The binder covers a largely β-strand surface of a NUDIX hydrolase from Bacillota. One binder strand pairs with a target strand, a loop runs along another, and a helix lies across the sheet.

Target: MEHKTPKHIVAVAGYLTNEKDEVLLTKVHWRADTWELPGGQVEEGEALDQAVCREIKEETGLTVKPIGITGVYYNTSMHILAVVFKVAYVSGEIKIQSE

Starting binder, 93 residues: GKFRFFDLSPNGYSEDEEFKKNREALKEVRKELLEYMKENDIFIVVYSEEIEELLKSLLKKYGLSPSFMHILKIILHALAWELQEERRRRRRR

Predicted structure:
């Protein structure tokens, strides 16, 4: 009988849109500066909805509220479970896209 | 800077020449993904080999570089939310 409990990293990402239905993306250093949904790893003792709000606040300064889940992904090579939330804007400076 | 808003209705980023060049392809991909999701009653995406194979086949069919894979995945999430909102509106009525 094995006594090892399988371990998995949990990650979250947020799907946020503005009033024009444009999607907020951020750059990820580790992936050759590709544009991706904002997010990151869930910390020990942290609820998933709290994690997605924290990551978005850290990356963009925006306060959001999770309102649903749009998908899940499991990376078998890295043992990462990723959950994607739909989030709604609450507050923070949303800059008009000048470009 | 560190973040931008992208238009994913068929053209993820209108001023980027690569996205402008691929507008019609992305529009057709979005249409095919929407049909696939409706046919399979998908409104929350659970990534699978079938979905990955579908995305790869669409990249090839419409001449999109592999670098668009992550854009197609984001489109899936956008469509999932649209379909969830559509179902929610029907239940309230």
């Amino acid at each position: 009988m094995e006594h090892k409990t399988p371990k998995h990293i949990v990650a979250v990402a947020g799907y946020l849109t503005n009033e024009k239905d444009e999607v907020l993306l951020t750059k990820v250093h580790w992936r050759a500066d590709t544009w991706e949904l904002p997010g990151g790893q869930v910390e020990e003792g942290e609820a998933l909805d709290q994690a997605v709000c924290r990551e978005i606040k850290e990356e963009t300064g925006l306060t959001v509220k999770p309102i649903g889940i749009t998908g899940v992904y499991y990376n078998t090579s890295m043992h990462i479970l990723a959950v994607v939330f739909k989030v709604a804007y609450v507050s923070g400076e949303i800059k008009i896209q000048s470009e | 800077g560190k973040f931008r808003f992208f238009d994913l209705s068929p053209n993820g980023y209108s001023e980027d020449e690569e996205f402008k060049k691929n507008r019609e392809a992305l529009k057709e991909v979005r249409k095919e993904l929407l049909e696939y999701m409706k046919e399979n009653d998908i409104f929350i995406v659970v990534y699978s080999e079938e979905i990955e194979e579908l995305l790869k086949s669409l990249l090839k069919k419409y001449g999109l570089s592999p670098s668009f894979m992550h854009i197609l995945k984001i489109i899936l999430h956008a469509l999932a939310w649209e379909l969830q909102e559509e179902r929610r509106r029907r239940r309230r009525r």

Nothing here is measured; every structure and outcome is computed. Each trial alters the working design, the best so far. Mutated residues belong to the binder, and the residues they touch belong to the target.

Trial 1. K2 pairs its backbone with K27, I44 grazes I69–G71, and V45 pairs with T70 and V72. Can K2Q/I44L/V45Y be regarded as beneficial for engaging the target?

Prediction: No, it is detrimental. L44 packs more closely and the other mutated residues keep their bonds, but binder Y47 loses its backbone bond to V72. Bulkier side chains may distort this loop.

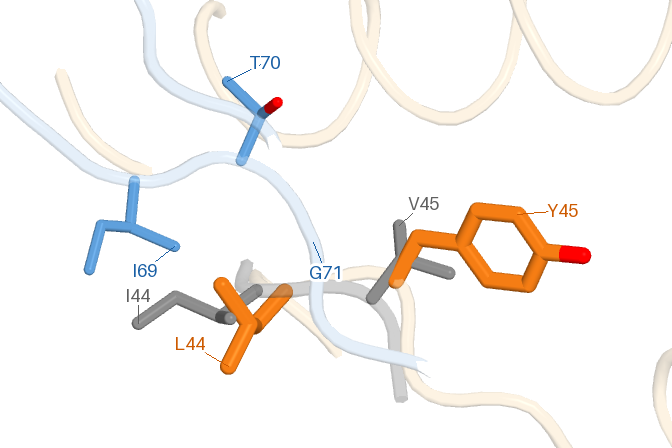
V45Y and I44L beside target I69, T70 and G71, with old side chains gray, new ones orange and target residues blue. Dashes in these pictures mark polar contacts in a single prediction; some don't hold up in repeat predictions, and the text doesn't count them.

Trial 2. R4 and F6 both rest on W35, F6 also touches L25, and A80 skims T70. What is R4M/F6M/A80Q likely to do to binding?

Prediction: Likely diminish it greatly. M4 keeps W35, but M6 loses it. Q80 presses on T70, and binder Q84 loses its bond to I69. Either the missing ring or crowding in the helix could be responsible.

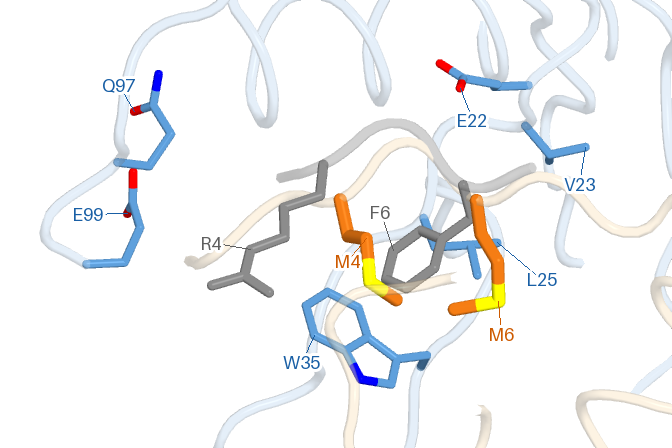
R4M and F6M with target V23, L25 and W35.

Trial 3. F3 lies against L24, T26 and T60, F5 against N18, E22, L24 and I94, and D7 brushes E22. Is F3M/F5Q/D7Q a gain, a loss or neutral?

Prediction: Neutral. M3 touches T60, I94 and K95, while Q5 retains only L24. Q7 packs on E22 and bonds to the K20 backbone, perhaps compensating.

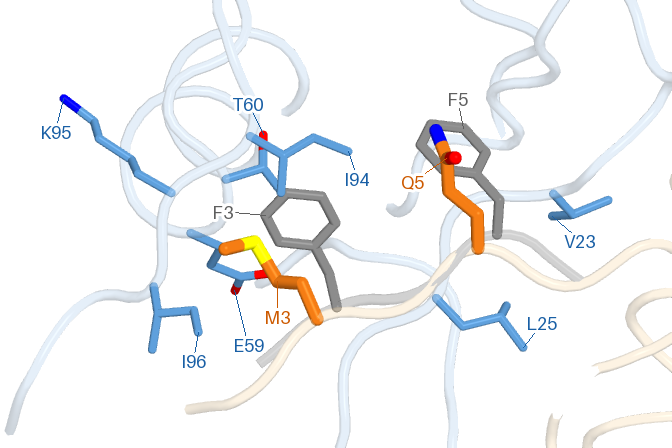
F3M and F5Q near target T60, I94 and K95.

Trial 4. F5 and D7 both reach E22, while E15 has no lasting partner. How does F5A/D7Y/E15R change binding?

Prediction: It leaves binding about as is, though the pose shifts. A5 keeps only L24, but Y7 covers N18 and E22, possibly replacing the lost ring. R15 forms a salt bridge with E22 while approaching the like-charged K20.

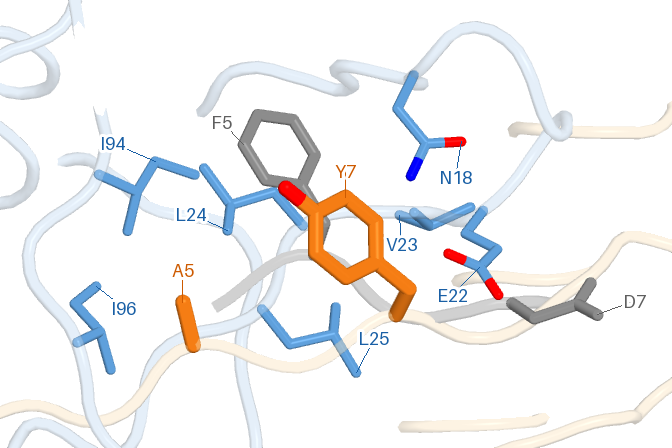
F5A and D7Y near target N18, E22 and L24, with the old binder laid onto the new pose.

Trial 5. R4 leans on W35, V45 pairs with T70 and V72, and A78 meets Y15. Good or bad for binding: R4K/V45T/A78L?

Prediction: Bad. All keep their partners, so the contacts do not explain the drop.

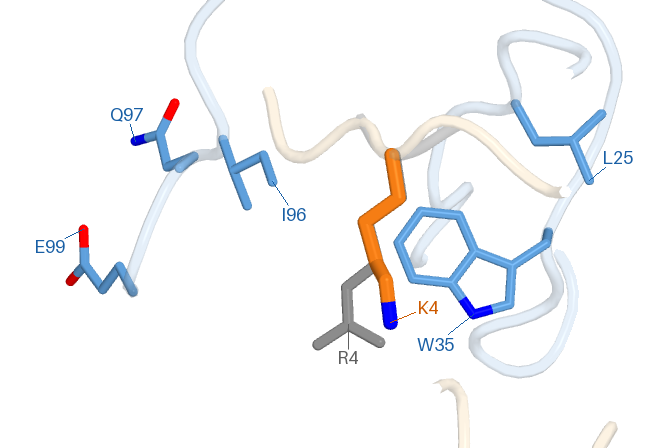
R4K with target L25 and W35.

Trial 6. K2 bonds to the K27 backbone, F6 sits on L25 and W35, and A80 lies just off T70. Is K2L/F6Y/A80E worth making?

Prediction: Probably not; binding is expected to fall sharply. No reliable pose emerges. A hydroxyl in a nonpolar site or a larger, charged residue near T70 might be the trouble.

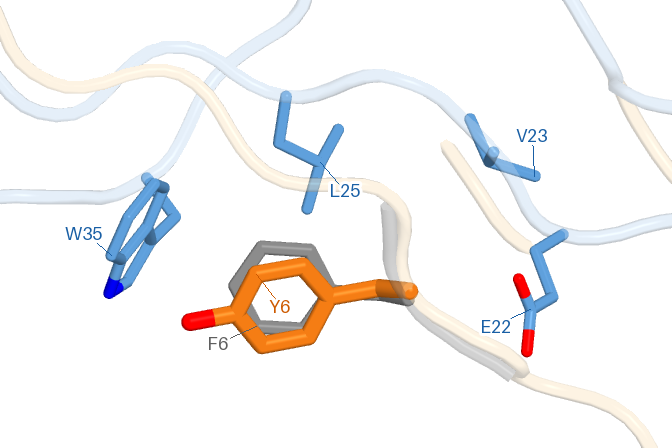
F6Y near target V23, L25 and W35.

Trial 7. F3 touches L24, T26 and T60, R4 touches W35, and H77 hydrogen-bonds to T70 while packing on G71 and V84. Does F3P/R4K/H77Q benefit engagement?

Prediction: No, it is essentially inconsequential. P3 retains L24 and T60, and K4 retains W35. Q77 bonds to T70, Y73 and the G71 backbone, so an amide seems able to fill histidine's polar role.

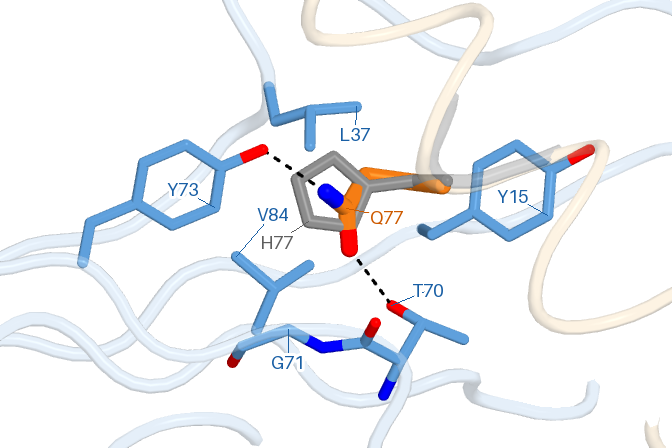
H77Q among target T70, G71, Y73 and V84.

Trial 8. F5 spans N18, E22, L24 and I94, A80 skims T70, and W81 covers I67, T70 and K86. What is F5Q/A80N/W81E likely to do?

Prediction: Likely diminish binding severely, leaving no dependable pose. Since F5Q was tolerated in trial 3, suspicion falls on the helix, where position 80 grows and a small acid replaces a broad ring.

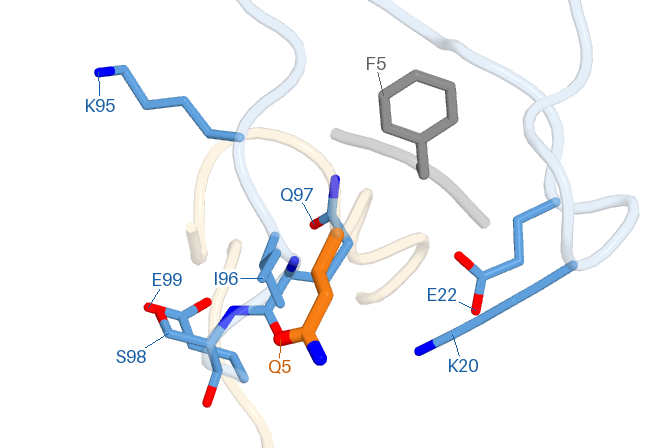
F5Q near target K20, E22 and I96, with the variant laid onto the earlier design's pose.

Trial 9. F6 rests on L25 and W35, E15 is free, and H77 bonds to T70. Gain, loss or neutral for F6N/E15D/H77R?

Prediction: A large loss. N6 gives up W35, and D15 still has no partner. R77 reaches L37, Y73 and V84 but abandons T70. Either lost interaction could matter.

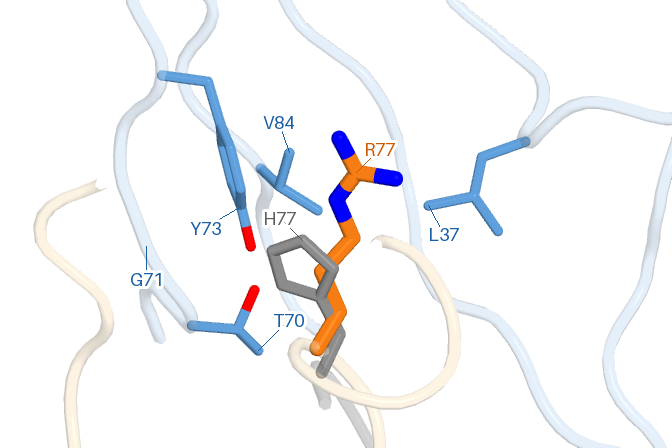
H77R with target L37, T70, Y73 and V84.

Trial 10. I44 grazes I69–G71, H70 bonds to the W35 backbone, and I74 packs on L25 and L37. How does I44V/H70R/I74A affect binding?

Prediction: It leaves binding roughly unchanged. V44 stays peripheral, and A74 keeps only L37. R70's salt bridge with E36 and a new contact from binder I71 to W35 may offset the losses.

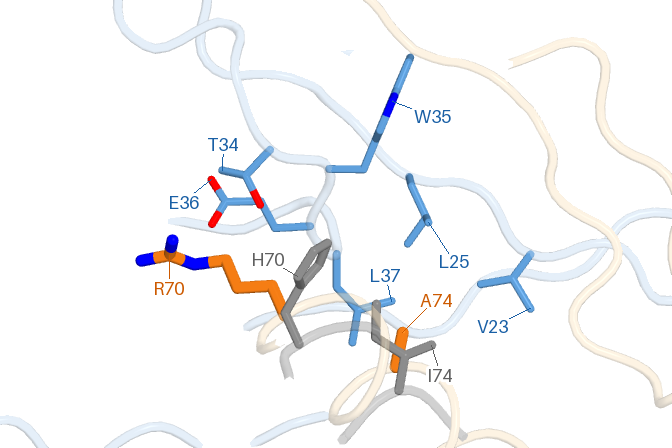
H70R and I74A with target L25, W35, E36 and L37.

Trial 11. F5 touches N18, E22, L24 and I94, while L8 brushes V23 and A80 brushes T70. Good or bad: F5S/L8F/A80N?

Prediction: Very bad, although F8 packs on V23 and L25. S5 keeps only E22, N80 presses on T70, and binder V45 loses its backbone bond there. Alanine was tolerated at position 5, which makes crowding at 80 a plausible cause.

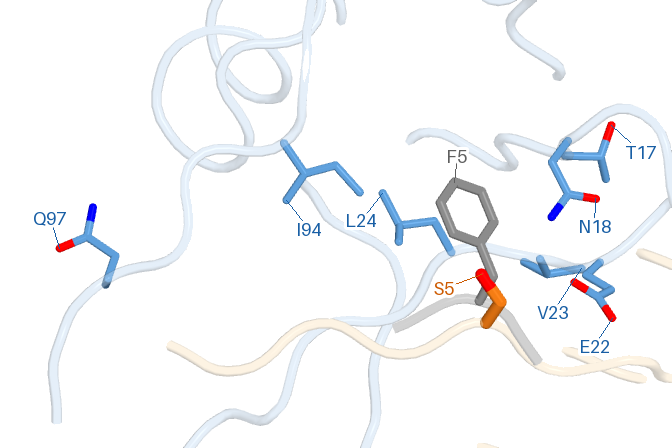
F5S near target N18, E22, L24 and I94.

Trial 12. K2 pairs with K27, I44 lightly touches I69–G71, and A78 meets Y15. Is K2I/I44G/A78L worth trying?

Prediction: Probably not; a steep fall is expected. I2 adds W30 and W35, L78 still meets Y15, and G44 only skims T70. Glycine may loosen the loop, and A78L also accompanied the drop in trial 5.

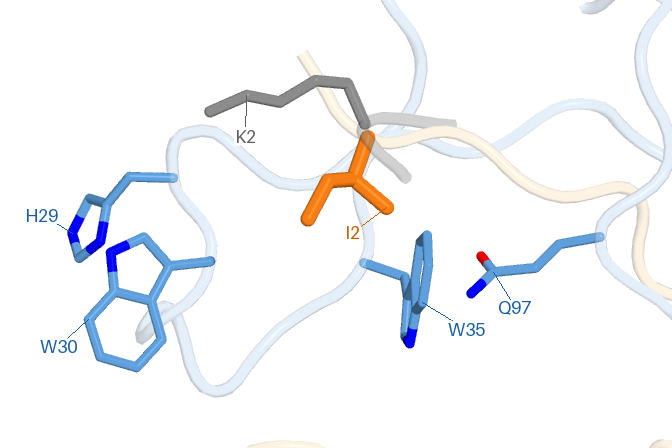
K2I with target W30 and W35.

Trial 13. K2 pairs with K27, F5 contacts N18, E22, L24 and I94, and S67 has no steady partner. Can K2I/F5W/S67K be considered beneficial?

Prediction: Yes, it is beneficial, and it becomes the working design. I2 keeps its backbone bond, and K67 grazes D33 and T34. W5 extends to L16, T17 and V23, so its broader ring is a likely contributor, though it is not tested alone.

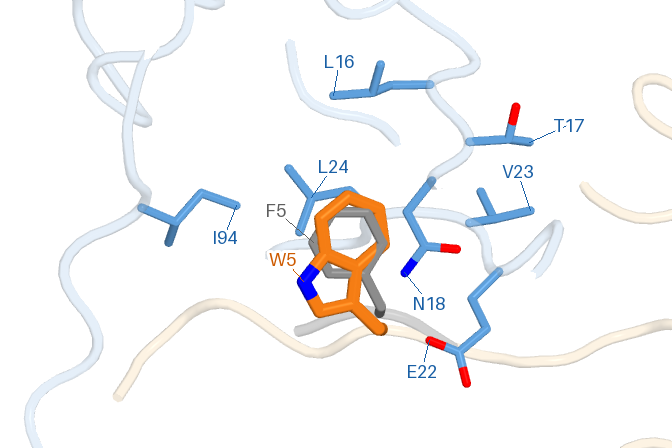
F5W among target L16, T17, N18, E22, V23 and L24.

Trial 14. R4 pairs with L25 and leans on W35, D7 brushes E22, and H70 now rests on T34 and E36. What is R4E/D7N/H70S likely to do?

Prediction: Likely enhance binding, so these mutations are carried forward too. E4 keeps the pairing but leaves W35, which binder E18 now touches, and binder F3 gains L25 and P38. N7 packs on E22, perhaps helped by shedding a like charge. S70 bonds to the W35 backbone, restoring a link lost in trial 13.

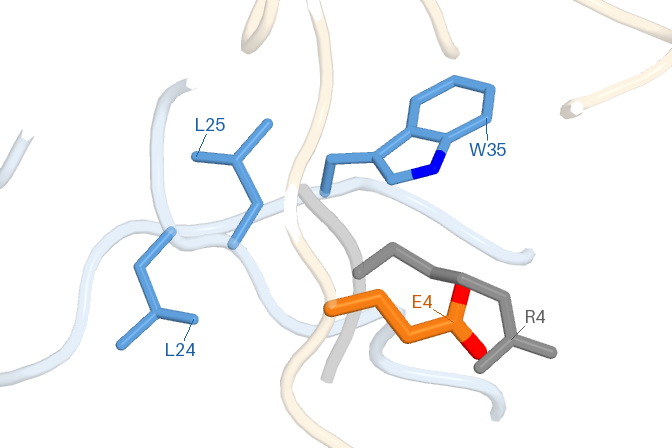
R4E beside target L24, L25 and W35.

Trial 15. F3 now contacts L24–T26, P38, E59 and T60, E18 touches W35, and E35 is free. Is F3L/E18P/E35K a gain, a loss or neutral?

Prediction: A loss. L3 keeps L24, T26 and T60, and K35 touches nothing steadily. P18 barely reaches W35, and binder F19, F68 and I71 all lose it. Position 3 tolerated substitution earlier, so proline may be disturbing the helix beside W35.

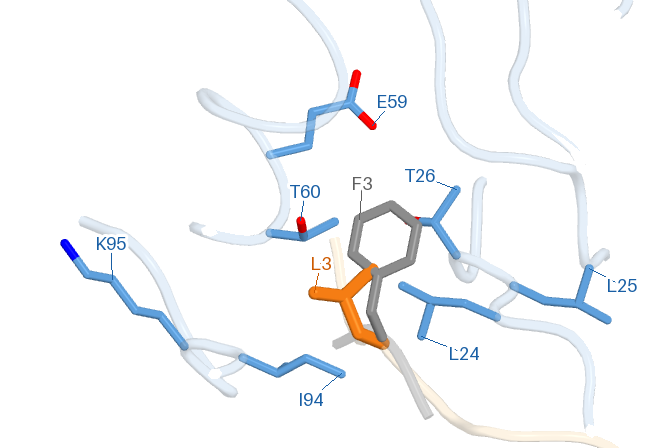
F3L with target L24, L25, T26, E59 and T60.

Trial 16. V45 pairs with T70 and V72, H77 bonds to T70 and Y73, and Q84 to the I69 backbone. How does V45Y/H77Y/Q84V change binding?

Prediction: It erodes binding badly. Y45 adds packing on Y73 and Y77 on L37, but Y77 keeps only a backbone bond to T70, and V84 loses contact. Added bulk apparently cannot replace these polar links.

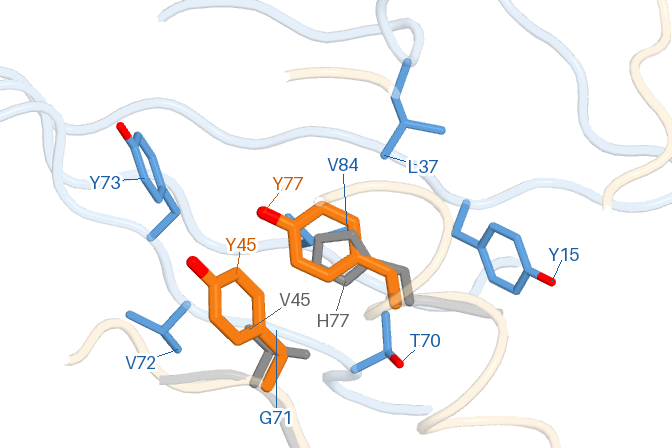
H77Y and V45Y with target L37, T70, V72 and Y73.

Trial 17. Binder Y47, K73 and H77 all touch target Y73, and H77 also bonds to T70. Good or bad: Y47I/K73T/H77T?

Prediction: Very bad. I47 keeps its contacts, but binder T73 loses touch. T77 packs on Y15 and T70 without hydrogen bonding, probably too short to bridge the site.

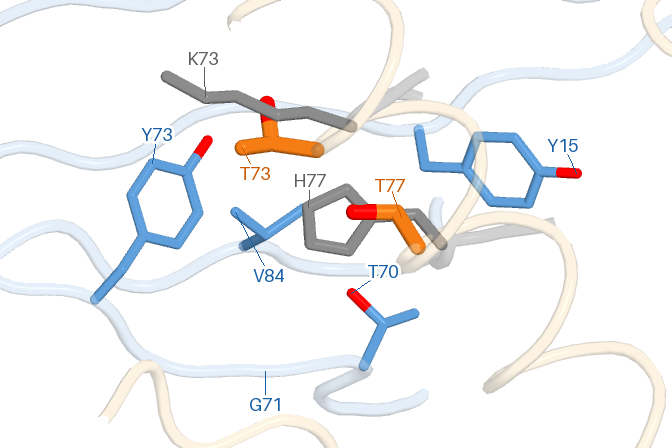
H77T and K73T near target Y15, T70 and Y73.

Trial 18. W5 covers L16–N18, E22–L24 and I94, Y47 meets V72 and Y73, and S70 bonds to the W35 backbone. Is W5V/Y47F/S70H worth it?

Prediction: Probably not; binding is expected to drop heavily. F47 keeps its contacts, but V5 touches only E22 and I96, and H70 trades the bond for packing on T34. Both changes undo features of the improved designs and may share the blame.

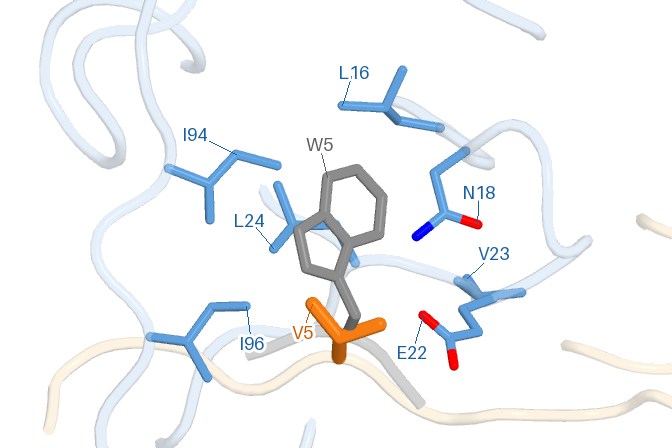
W5V near target L16, N18, E22, L24 and I96.

The best design overall comes from trial 14. It carries K2I/R4E/F5W/D7N/S67K/H70S and is predicted, with a confidently modelled interface, to bind better than the start.

Final binder: GIFEWFNLSPNGYSEDEEFKKNREALKEVRKELLEYMKENDIFIVVYSEEIEELLKSLLKKYGLSPKFMSILKIILHALAWELQEERRRRRRR

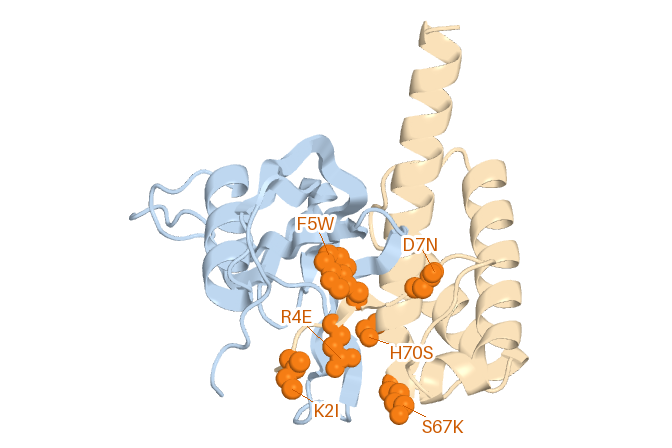
The final complex, with the target pale blue, the binder pale orange and side chains that differ from the start as orange spheres.

What does this target want? The predictions favor backbone pairing from binder positions 4 and 6 to target L25 and V23, and from 45 and 47 to target T70 and V72. They favor tryptophan at 5, although smaller residues sometimes pass, and phenylalanine at 6 against L25 and W35. Binder E18, F19, K67, F68 and I71 also gather around target W35, with a small serine at 70 bonding to its backbone and neutral N7 beside target E22.

Along the helix, they favor histidine or glutamine at 77 to hydrogen-bond with target T70 and Y73, alanine at 78 and 80, a broad W81 over I67, T70 and K86, and polar Q84 reaching the I69 backbone. They argue against enlarging 78 or 80, replacing F6, V45 or Y47, and placing glycine at 44 or proline at 18. Because mutations always come in groups, each of these preferences remains an inference.